# Side-chain swaps in a nanobody against a DUF4258 protein

The starting design was a 124-residue nanobody directed at a DUF4258 domain-containing protein from Caulobacteraceae.

Target sequence: MKPLRFTRHALVERMPRYGLTREIVEAIVRQPDWVELDPDAPAVERRFGRPPGFIRHVRVACVEEEDHIRVVSVFPDRNARPPDAS

Starting nanobody: QVQLQESGGGLVQPGGSLRLSCAASGFTFNFYPMSWVRQAPGEGREWVSDISDYGGDTFYADSVKGRFTIARDNVKNTLYLLMDSLKSDDTAVYYCARDNDDDVGYYPEEDYHWGQGTQVTVSS

This is the structural model for those sequences.
């Protein structure tokens, strides 16, 4: 299982602002409810999960690299929904 | 190319109101969270507000909470900041910023894509 590495943007700016811990973000990265690809940056995945006790899904933008998964951004969004199956 | 262009700044009296706009192009606007950040003369950049990519969540710095409203129009690719009850301490250049989801984490100063800014001056 690849270790997580956090950018300064994710770890210092976003996670404290929204009350997110490394453990919460790791749970989402390991078992997301769904995944979207970033249309402008194909290497970036957006993994969504709702941690225990959270009302909203949290969007984790990450890049899977050879030796680790890099977490580049996090953002809660109560409007986040799985992609349509249309 | 990510392009962000702020407008709507100006000179207002204390207690006044302004609406800032940020026209976005060169990326899939509704796929990214957006922010307003400001910088007063001689100071560092100060986070003002965030809005989620779907618009379901908004967040505000304590200094502006209750006075400022962030909004987005994903059809027009435009971000807004509605500022009410302006104070002299709100005087700053206001920047529209896109979250840098494609950053690989080596260049912290490039965590956002920035516009050129729009000046807001609150004085009597």
């Amino acid at each position: 299982m690849k270790p997580l590495r956090f950018t300064r943007h994710a770890l210092v700016e976003r996670m404290p602002r929204y009350g997110l811990t490394r453990e919460i973000v790791e749970a989402i990265v390991r078992q997301p409810d769904w995944v979207e690809l970033d249309p402008d940056a194909p290497a970036v995945e957006r993994r969504f999960g709702r941690p225990p006790g959270f009302i909203r899904h949290v969007r984790v933008a990450c890049v899977e690299e050879e030796d680790h998964i890099r977490v580049v951004s996090v953002f809660p969004d109560r409007n986040a929904r799985p992609p349509d199956a249309s | 190319q990510v392009q962000l262009q702020e407008s709507g700044g100006g000179l207002v009296q204390p207690g006044g109101s302004l609406r800032l706009s940020c026209a976005a192009s060169g990326f899939t606007f509704n796929f990214y969270p957006m922010s307003w950040v400001r910088q007063a003369p001689g100071e560092g950049r100060e986070w003002v507000s965030d809005i989620s990519d779907y618009g379901g969540d908004t967040f505000y710095a304590d200094s502006v909470k209750g006075r400022f409203t962030i909004a987005r129009d994903n059809v027009k690719n435009t971000l807004y900041l509605l500022m009410d009850s302006l104070k002299s301490d709100d005087t700053a250049v206001y920047y529209c910023a896109r979250d840098n989801d494609d950053d690989v984490g080596y260049y912290p100063e490039e965590d956002y894509h920035w516009g050129q800014g729009t000046q807001v001056t609150v004085s009597s």

Residues are numbered sequentially along each chain, not by an antibody scheme. All three binding loops met the target. CDR1 lay against the target's Asp38, Pro39 and Asp40. CDR2 covered target Phe75 and presented Asp50, Asp53 and Asp57 to the surrounding arginines, while CDR3 reached target His9, Arg14 and Arg59.

All structures and effects on binding here were computed rather than measured, and may be mistaken. Each round was built on, and compared with, the best design so far, called the parent sequence.

## Round 1: Phe31→Arg, Asp102→Tyr, Val104→Leu

The predicted effect of these swaps was positive, and the variant became the parent sequence. Arg31 in CDR1 kept the phenylalanine's contact with target Pro39 and its backbone hydrogen bond to Arg46. It added a salt bridge to target Glu36, although its charge lay near that of Arg46. In CDR3, Tyr102 and Leu104 only grazed the target. The new bridge was a plausible source of the gain, but no swap was tested alone.

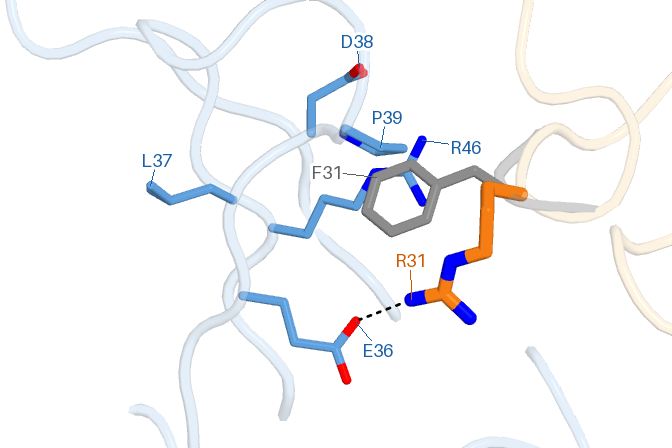
Phe31→Arg near target Glu36, Pro39 and Arg46, with the old side chain gray, the new one orange and target residues blue. Throughout, dashed lines are the polar contacts of just the one model drawn; some don't hold up in repeat predictions, and the text doesn't count them.

## Round 2: Tyr32→Lys

This swap was expected to help greatly and was carried forward. Tyr32 in CDR1 had rested against target Asp38 and Asp40 and hydrogen-bonded to both. Lysine formed salt bridges with the same pair. In this background, matching the acidic loop with a positive charge probably outweighed the closeness of target Arg46.

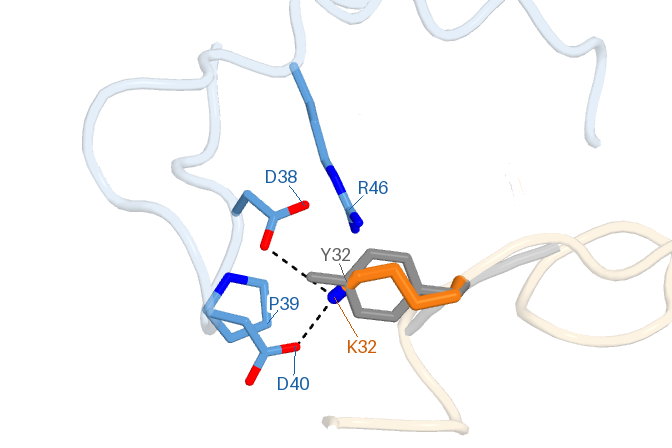
Tyr32→Lys beside target Asp38, Asp40 and Arg46.

## Round 3: Tyr54→Gly, Asp57→Phe, Asp99→Glu, Tyr102→Gly

Together, these swaps were expected to hurt, and the parent sequence stood. In CDR2, Phe57 lay against target Tyr18, Arg56, Phe75 and Pro76, but gave up the aspartate's salt bridges to Arg56 and Arg78. Glu99 preserved the polar contacts of Asp99, while both glycines made little contact. Removing an acid from between arginines may have been the main cost.

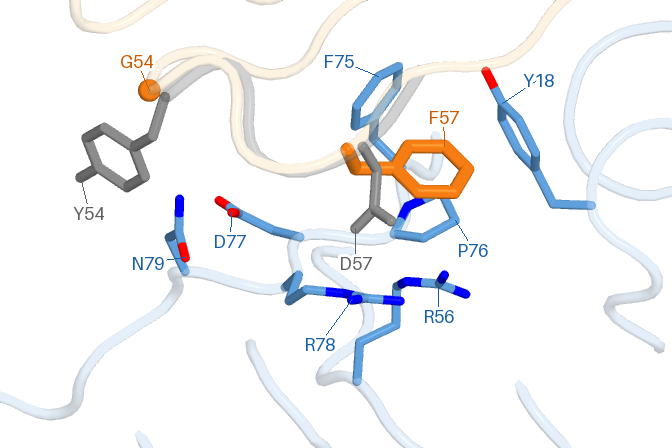
Asp57→Phe and Tyr54→Gly near target Arg56, Arg78 and Asn79.

## Round 4: Pro33→Ser, Tyr54→Trp, Gly56→Ala, Asn100→Arg

This combination had a negative predicted effect and was dropped. Ser33 in CDR1 still touched target Phe75 but lost the proline's contact with Arg59. Trp54 and Ala56 repeated their predecessors' contacts, and Arg100 newly reached target His9. Binder Asp50 also lost its salt bridge to target Arg14, which may have contributed.

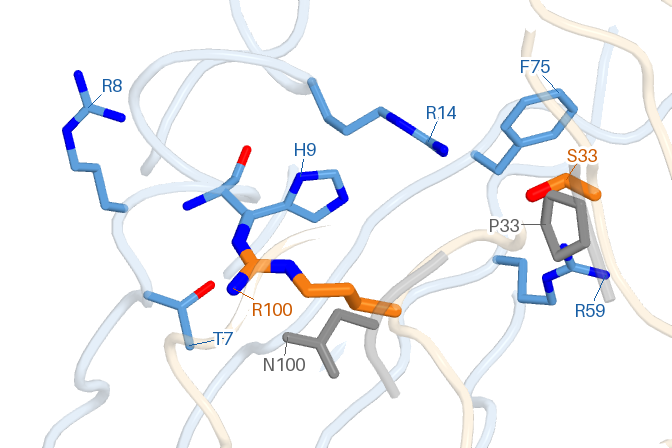
Pro33→Ser and Asn100→Arg with target His9, Arg59 and Phe75.

## Round 5: Thr28→Lys, Arg31→Tyr, Tyr102→Trp

The predicted effect was negative, so none of these swaps was kept. Lys28 lost the threonine's side-chain hydrogen bond to target Asp40 without forming a salt bridge. Neutral Tyr31 gave up the bridge to target Glu36, and binder Asp101 lost its bridge to target Arg46. Trp102 added contact with target Asp38, apparently too little to compensate.

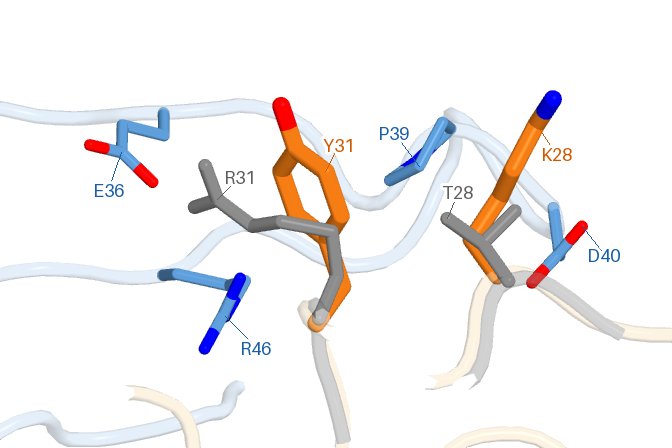
Arg31→Tyr and Thr28→Lys near target Glu36, Pro39 and Asp40.

## Round 6: Asp101→Ile

Made alone, this CDR3 swap was expected to hurt badly and was not adopted. Asp101 had formed a salt bridge with target Arg46, despite lying near the like-charged Asp38. Isoleucine instead touched target Val72. The nanobody shifted, and its Thr28, Pro33 and Asp50 each lost packing. The bridge may have helped position this particular parent sequence.

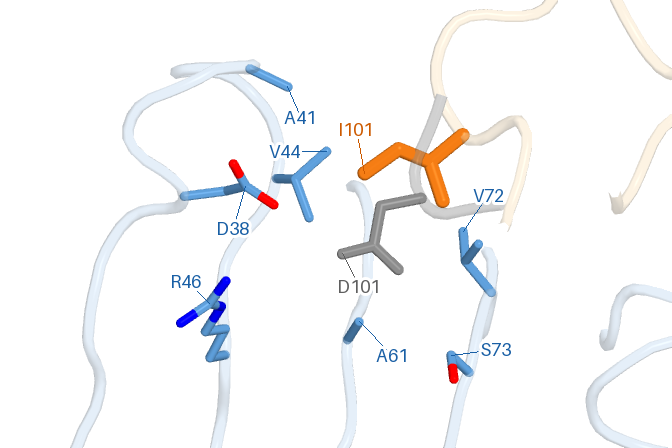
Asp101→Ile among target Asp38, Val44, Arg46 and Val72.

## Round 7: Thr28→Tyr, Arg31→Val, Asp53→Gln, Asp101→Lys

These swaps had a strongly negative predicted effect and were discarded. The variant could not be placed reliably on the target, so its contacts were unknown. In the parent sequence, Arg31, Asp53 and Asp101 had paired with target Glu36, Arg59 and Arg46, respectively. Neutralizing or reversing those charges together probably spoiled the electrostatic fit.

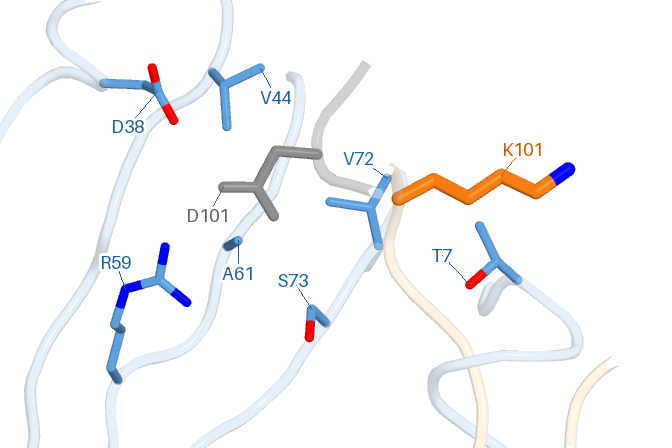
Asp101→Lys, overlaid on the parent pose, near target Asp38, Val44 and Arg59.

## Round 8: Pro33→Glu, Asp53→Asn, Tyr112→Asn

This set was expected to hurt severely, leaving the parent sequence in place. Glu33 gained salt bridges to target Arg14 and Arg59, but Asn53 offered Arg59 only a hydrogen bond, and Asn112 lost the tyrosine's contact with target His9. The pose moved, and binder Asp50 and Asp101 lost their bridges to target Arg14 and Arg46. The new acid may simply have competed for an arginine that already had partners.

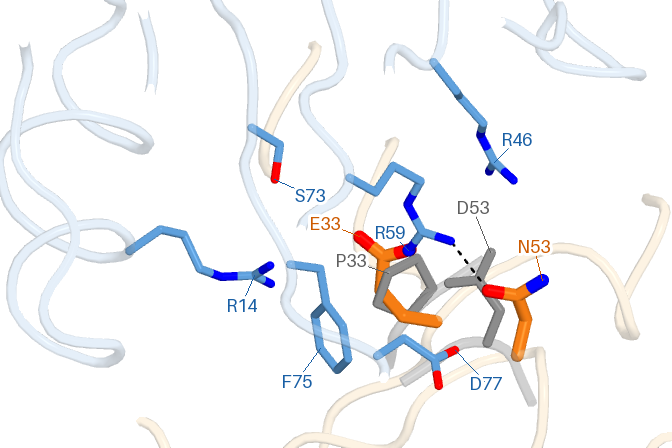
Pro33→Glu and Asp53→Asn with target Arg14, Arg59 and Phe75.

## Round 9: Tyr54→Ser, Phe59→Leu, Tyr102→Lys

A large negative predicted effect ruled out these swaps. No dependable model of the complex emerged. All three removed aromatic rings: Phe59 had lain against target Tyr18, Phe75 and Pro76, Tyr54 against target Asn79, and Tyr102 against target Ala41. Lost packing was a possible cause, though no single swap could be blamed.

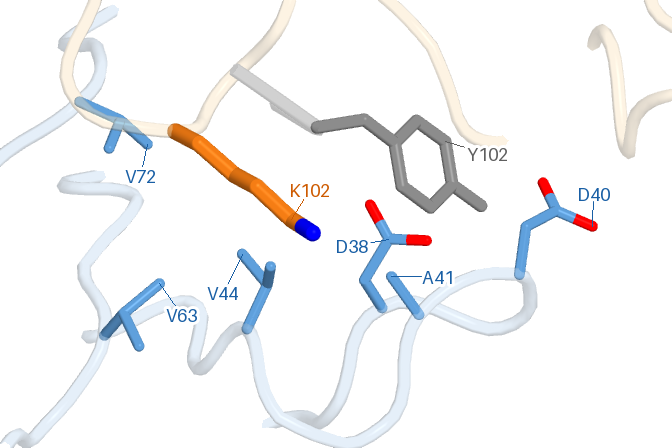
Tyr102→Lys, overlaid on the parent pose, near target Asp38, Ala41 and Val44.

## Round 10: Arg31→Asn, Gly56→Gln, Asp99→Trp, Leu104→Phe

These swaps were expected to hurt greatly and were set aside. Trp99 in CDR3 exchanged hydrogen bonds to target His9 and Ser73, and a salt bridge to Arg14, for packing alone. Asn31 lost the bridge to target Glu36, and Gln56 lost the backbone hydrogen bond to target Arg78. Phe104 reached target His9, but added bulk seemed a poor substitute for polar pairing.

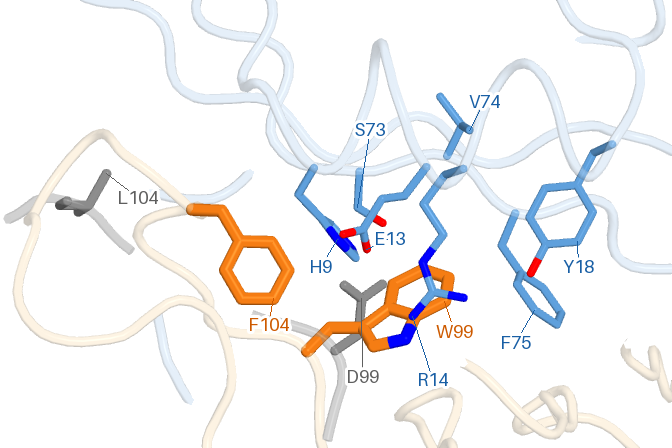
Asp99→Trp and Leu104→Phe near target His9, Arg14 and Ser73.

## Round 11: Lys32→Tyr, Tyr54→Gly, Asp101→Ile, Asp103→Ala

The predicted effect was positive, and all four swaps entered the parent sequence. Tyr32 replaced salt bridges to target Asp38 and Asp40 with hydrogen bonds and packing that extended to Pro39. Ile101 lost the bridge to target Arg46, but removed a like charge near target Asp38 and settled against Val44. Gly54 lost contact with target Asn79, and Ala103 only brushed target Thr7.

The contacts did not readily explain this result. Lys32 had been strongly favored in round 2, and Ile101 strongly disfavored in round 6, so the effects of these swaps seemed to depend on one another.

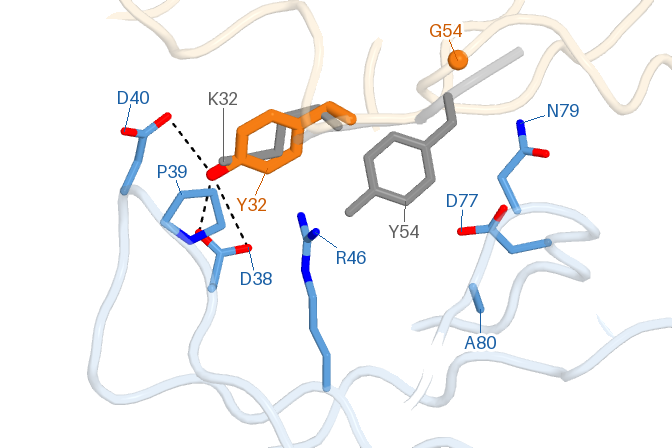
Lys32→Tyr and Tyr54→Gly with target Asp38, Pro39, Asp40 and Asn79.

## Round 12: Ser52→Trp

This CDR2 swap was expected to hurt and was not retained. Serine had touched target Phe75. Tryptophan kept that contact, reached target Asp77 and Asn79, and hydrogen-bonded to Asp77. These gains did not account for the outcome, though the large ring may have been hard to accommodate.

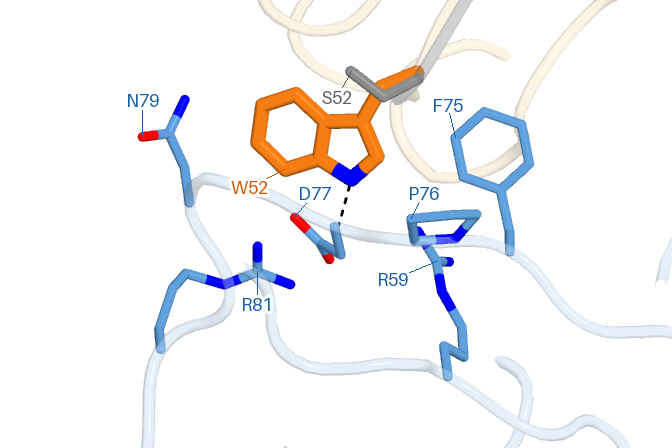
Ser52→Trp beside target Phe75, Asp77 and Asn79.

## Round 13: Arg31→Glu, Asp50→Leu, Asp57→Lys, Tyr102→Trp

The parent sequence stayed, because the predicted effect of these swaps was strongly negative. The variant's placement was too uncertain to assign contacts. In the parent pose, Glu31 would have faced target Glu36, and Lys57 would have faced target Arg56 and Arg78, presumably turning attraction into repulsion. Leu50 could not have kept the aspartate's bridges to target Arg14 and Arg17.

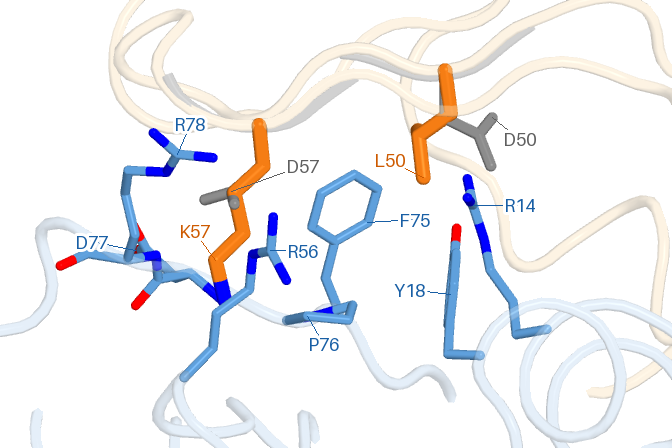
Asp57→Lys and Asp50→Leu, overlaid on the parent pose, near target Arg14, Arg56 and Arg78.

## Round 14: Asp57→Glu, Phe59→Arg, Gly105→Arg

Expected to hurt substantially, this set was also left behind. No trustworthy pose was obtained. Glu57 kept its charge but lengthened a closely engaged side chain. Arg59 put a charge where a ring had met target Tyr18, Phe75 and Pro76, and Arg105 added one where glycine had skirted target Arg8. Any of these could have contributed.

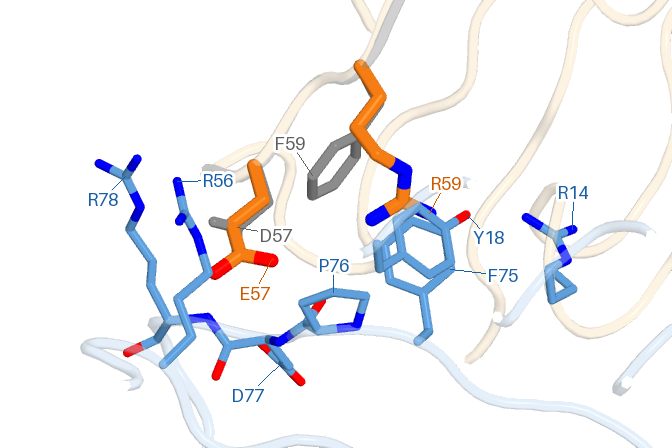
Asp57→Glu and Phe59→Arg, overlaid on the parent pose, near target Tyr18, Arg56 and Phe75.

## Round 15: Gly56→Glu

The predicted effect was roughly neutral, and the parent sequence kept its glycine. Glu56 in CDR2 preserved the backbone hydrogen bond to target Arg78 and added packing and a hydrogen bond with Asn79. Such polar contacts may gain little when water offers similar partners.

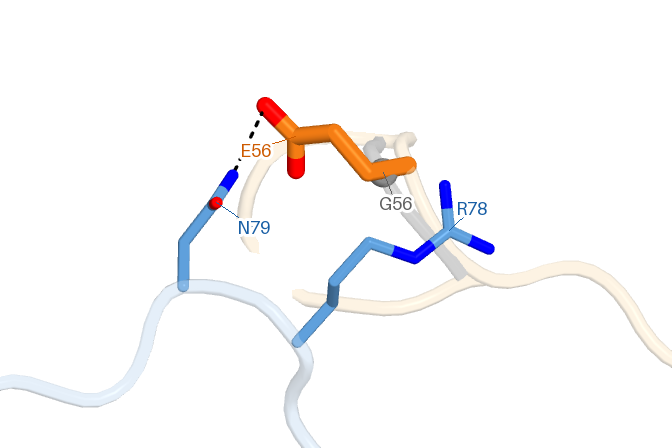
Gly56→Glu beside target Arg78 and Asn79.

## Round 16: Phe59→Gln

This swap had a negative predicted effect and was not kept. Glutamine still touched target Tyr18 but lost the ring's contacts with Phe75 and Pro76. As the only change, it suggested that this largely nonpolar patch was better served by phenylalanine, consistent with rounds 9 and 14.

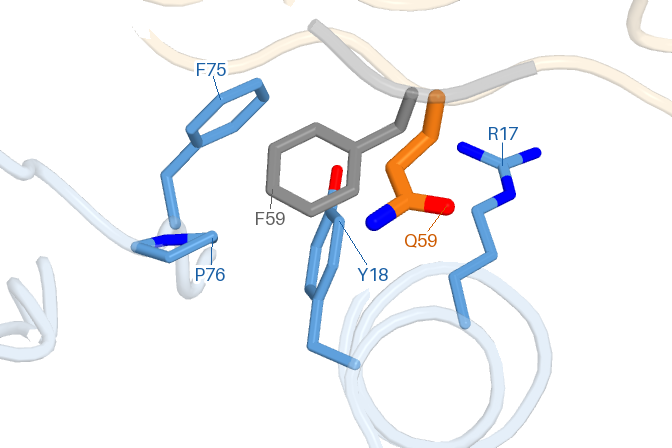
Phe59→Gln with target Tyr18, Phe75 and Pro76.

## The resulting design

The round 11 variant was the best overall and was predicted to be far better than the start. It differed by Phe31→Arg, Tyr54→Gly, Asp101→Ile, Asp102→Tyr, Asp103→Ala and Val104→Leu.

Final sequence: QVQLQESGGGLVQPGGSLRLSCAASGFTFNRYPMSWVRQAPGEGREWVSDISDGGGDTFYADSVKGRFTIARDNVKNTLYLLMDSLKSDDTAVYYCARDNIYALGYYPEEDYHWGQGTQVTVSS

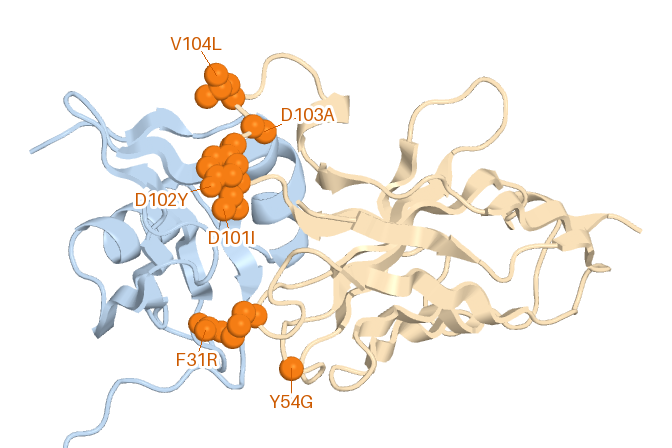
The final complex, with the target pale blue, the binder pale orange and side chains that differ from the start as orange spheres.

## What the target wants from a binder

The predictions favored acids placed against the target's arginines: binder Asp50 with Arg14 and Arg17, Asp53 with Arg46 and Arg59, Asp57 with Arg56 and Arg78, and Asp99 with Arg14. They also favored binder Arg31 opposite target Glu36. Every variant that replaced one of these fared worse, although always alongside other swaps. Single swaps supported phenylalanine at binder position 59 and a small residue at 52, both against target Phe75.

Other preferences depended on context. The target's acidic loop accepted either lysine or tyrosine at binder position 32, with Lys32 favored alongside Asp101, and Tyr32 in combination with Gly54, Ile101 and Ala103. Binder position 56 tolerated glutamate.

The predictions argued against neutralizing or reversing the main paired charges, trading them for bulky rings, or assuming that more contacts meant a better design.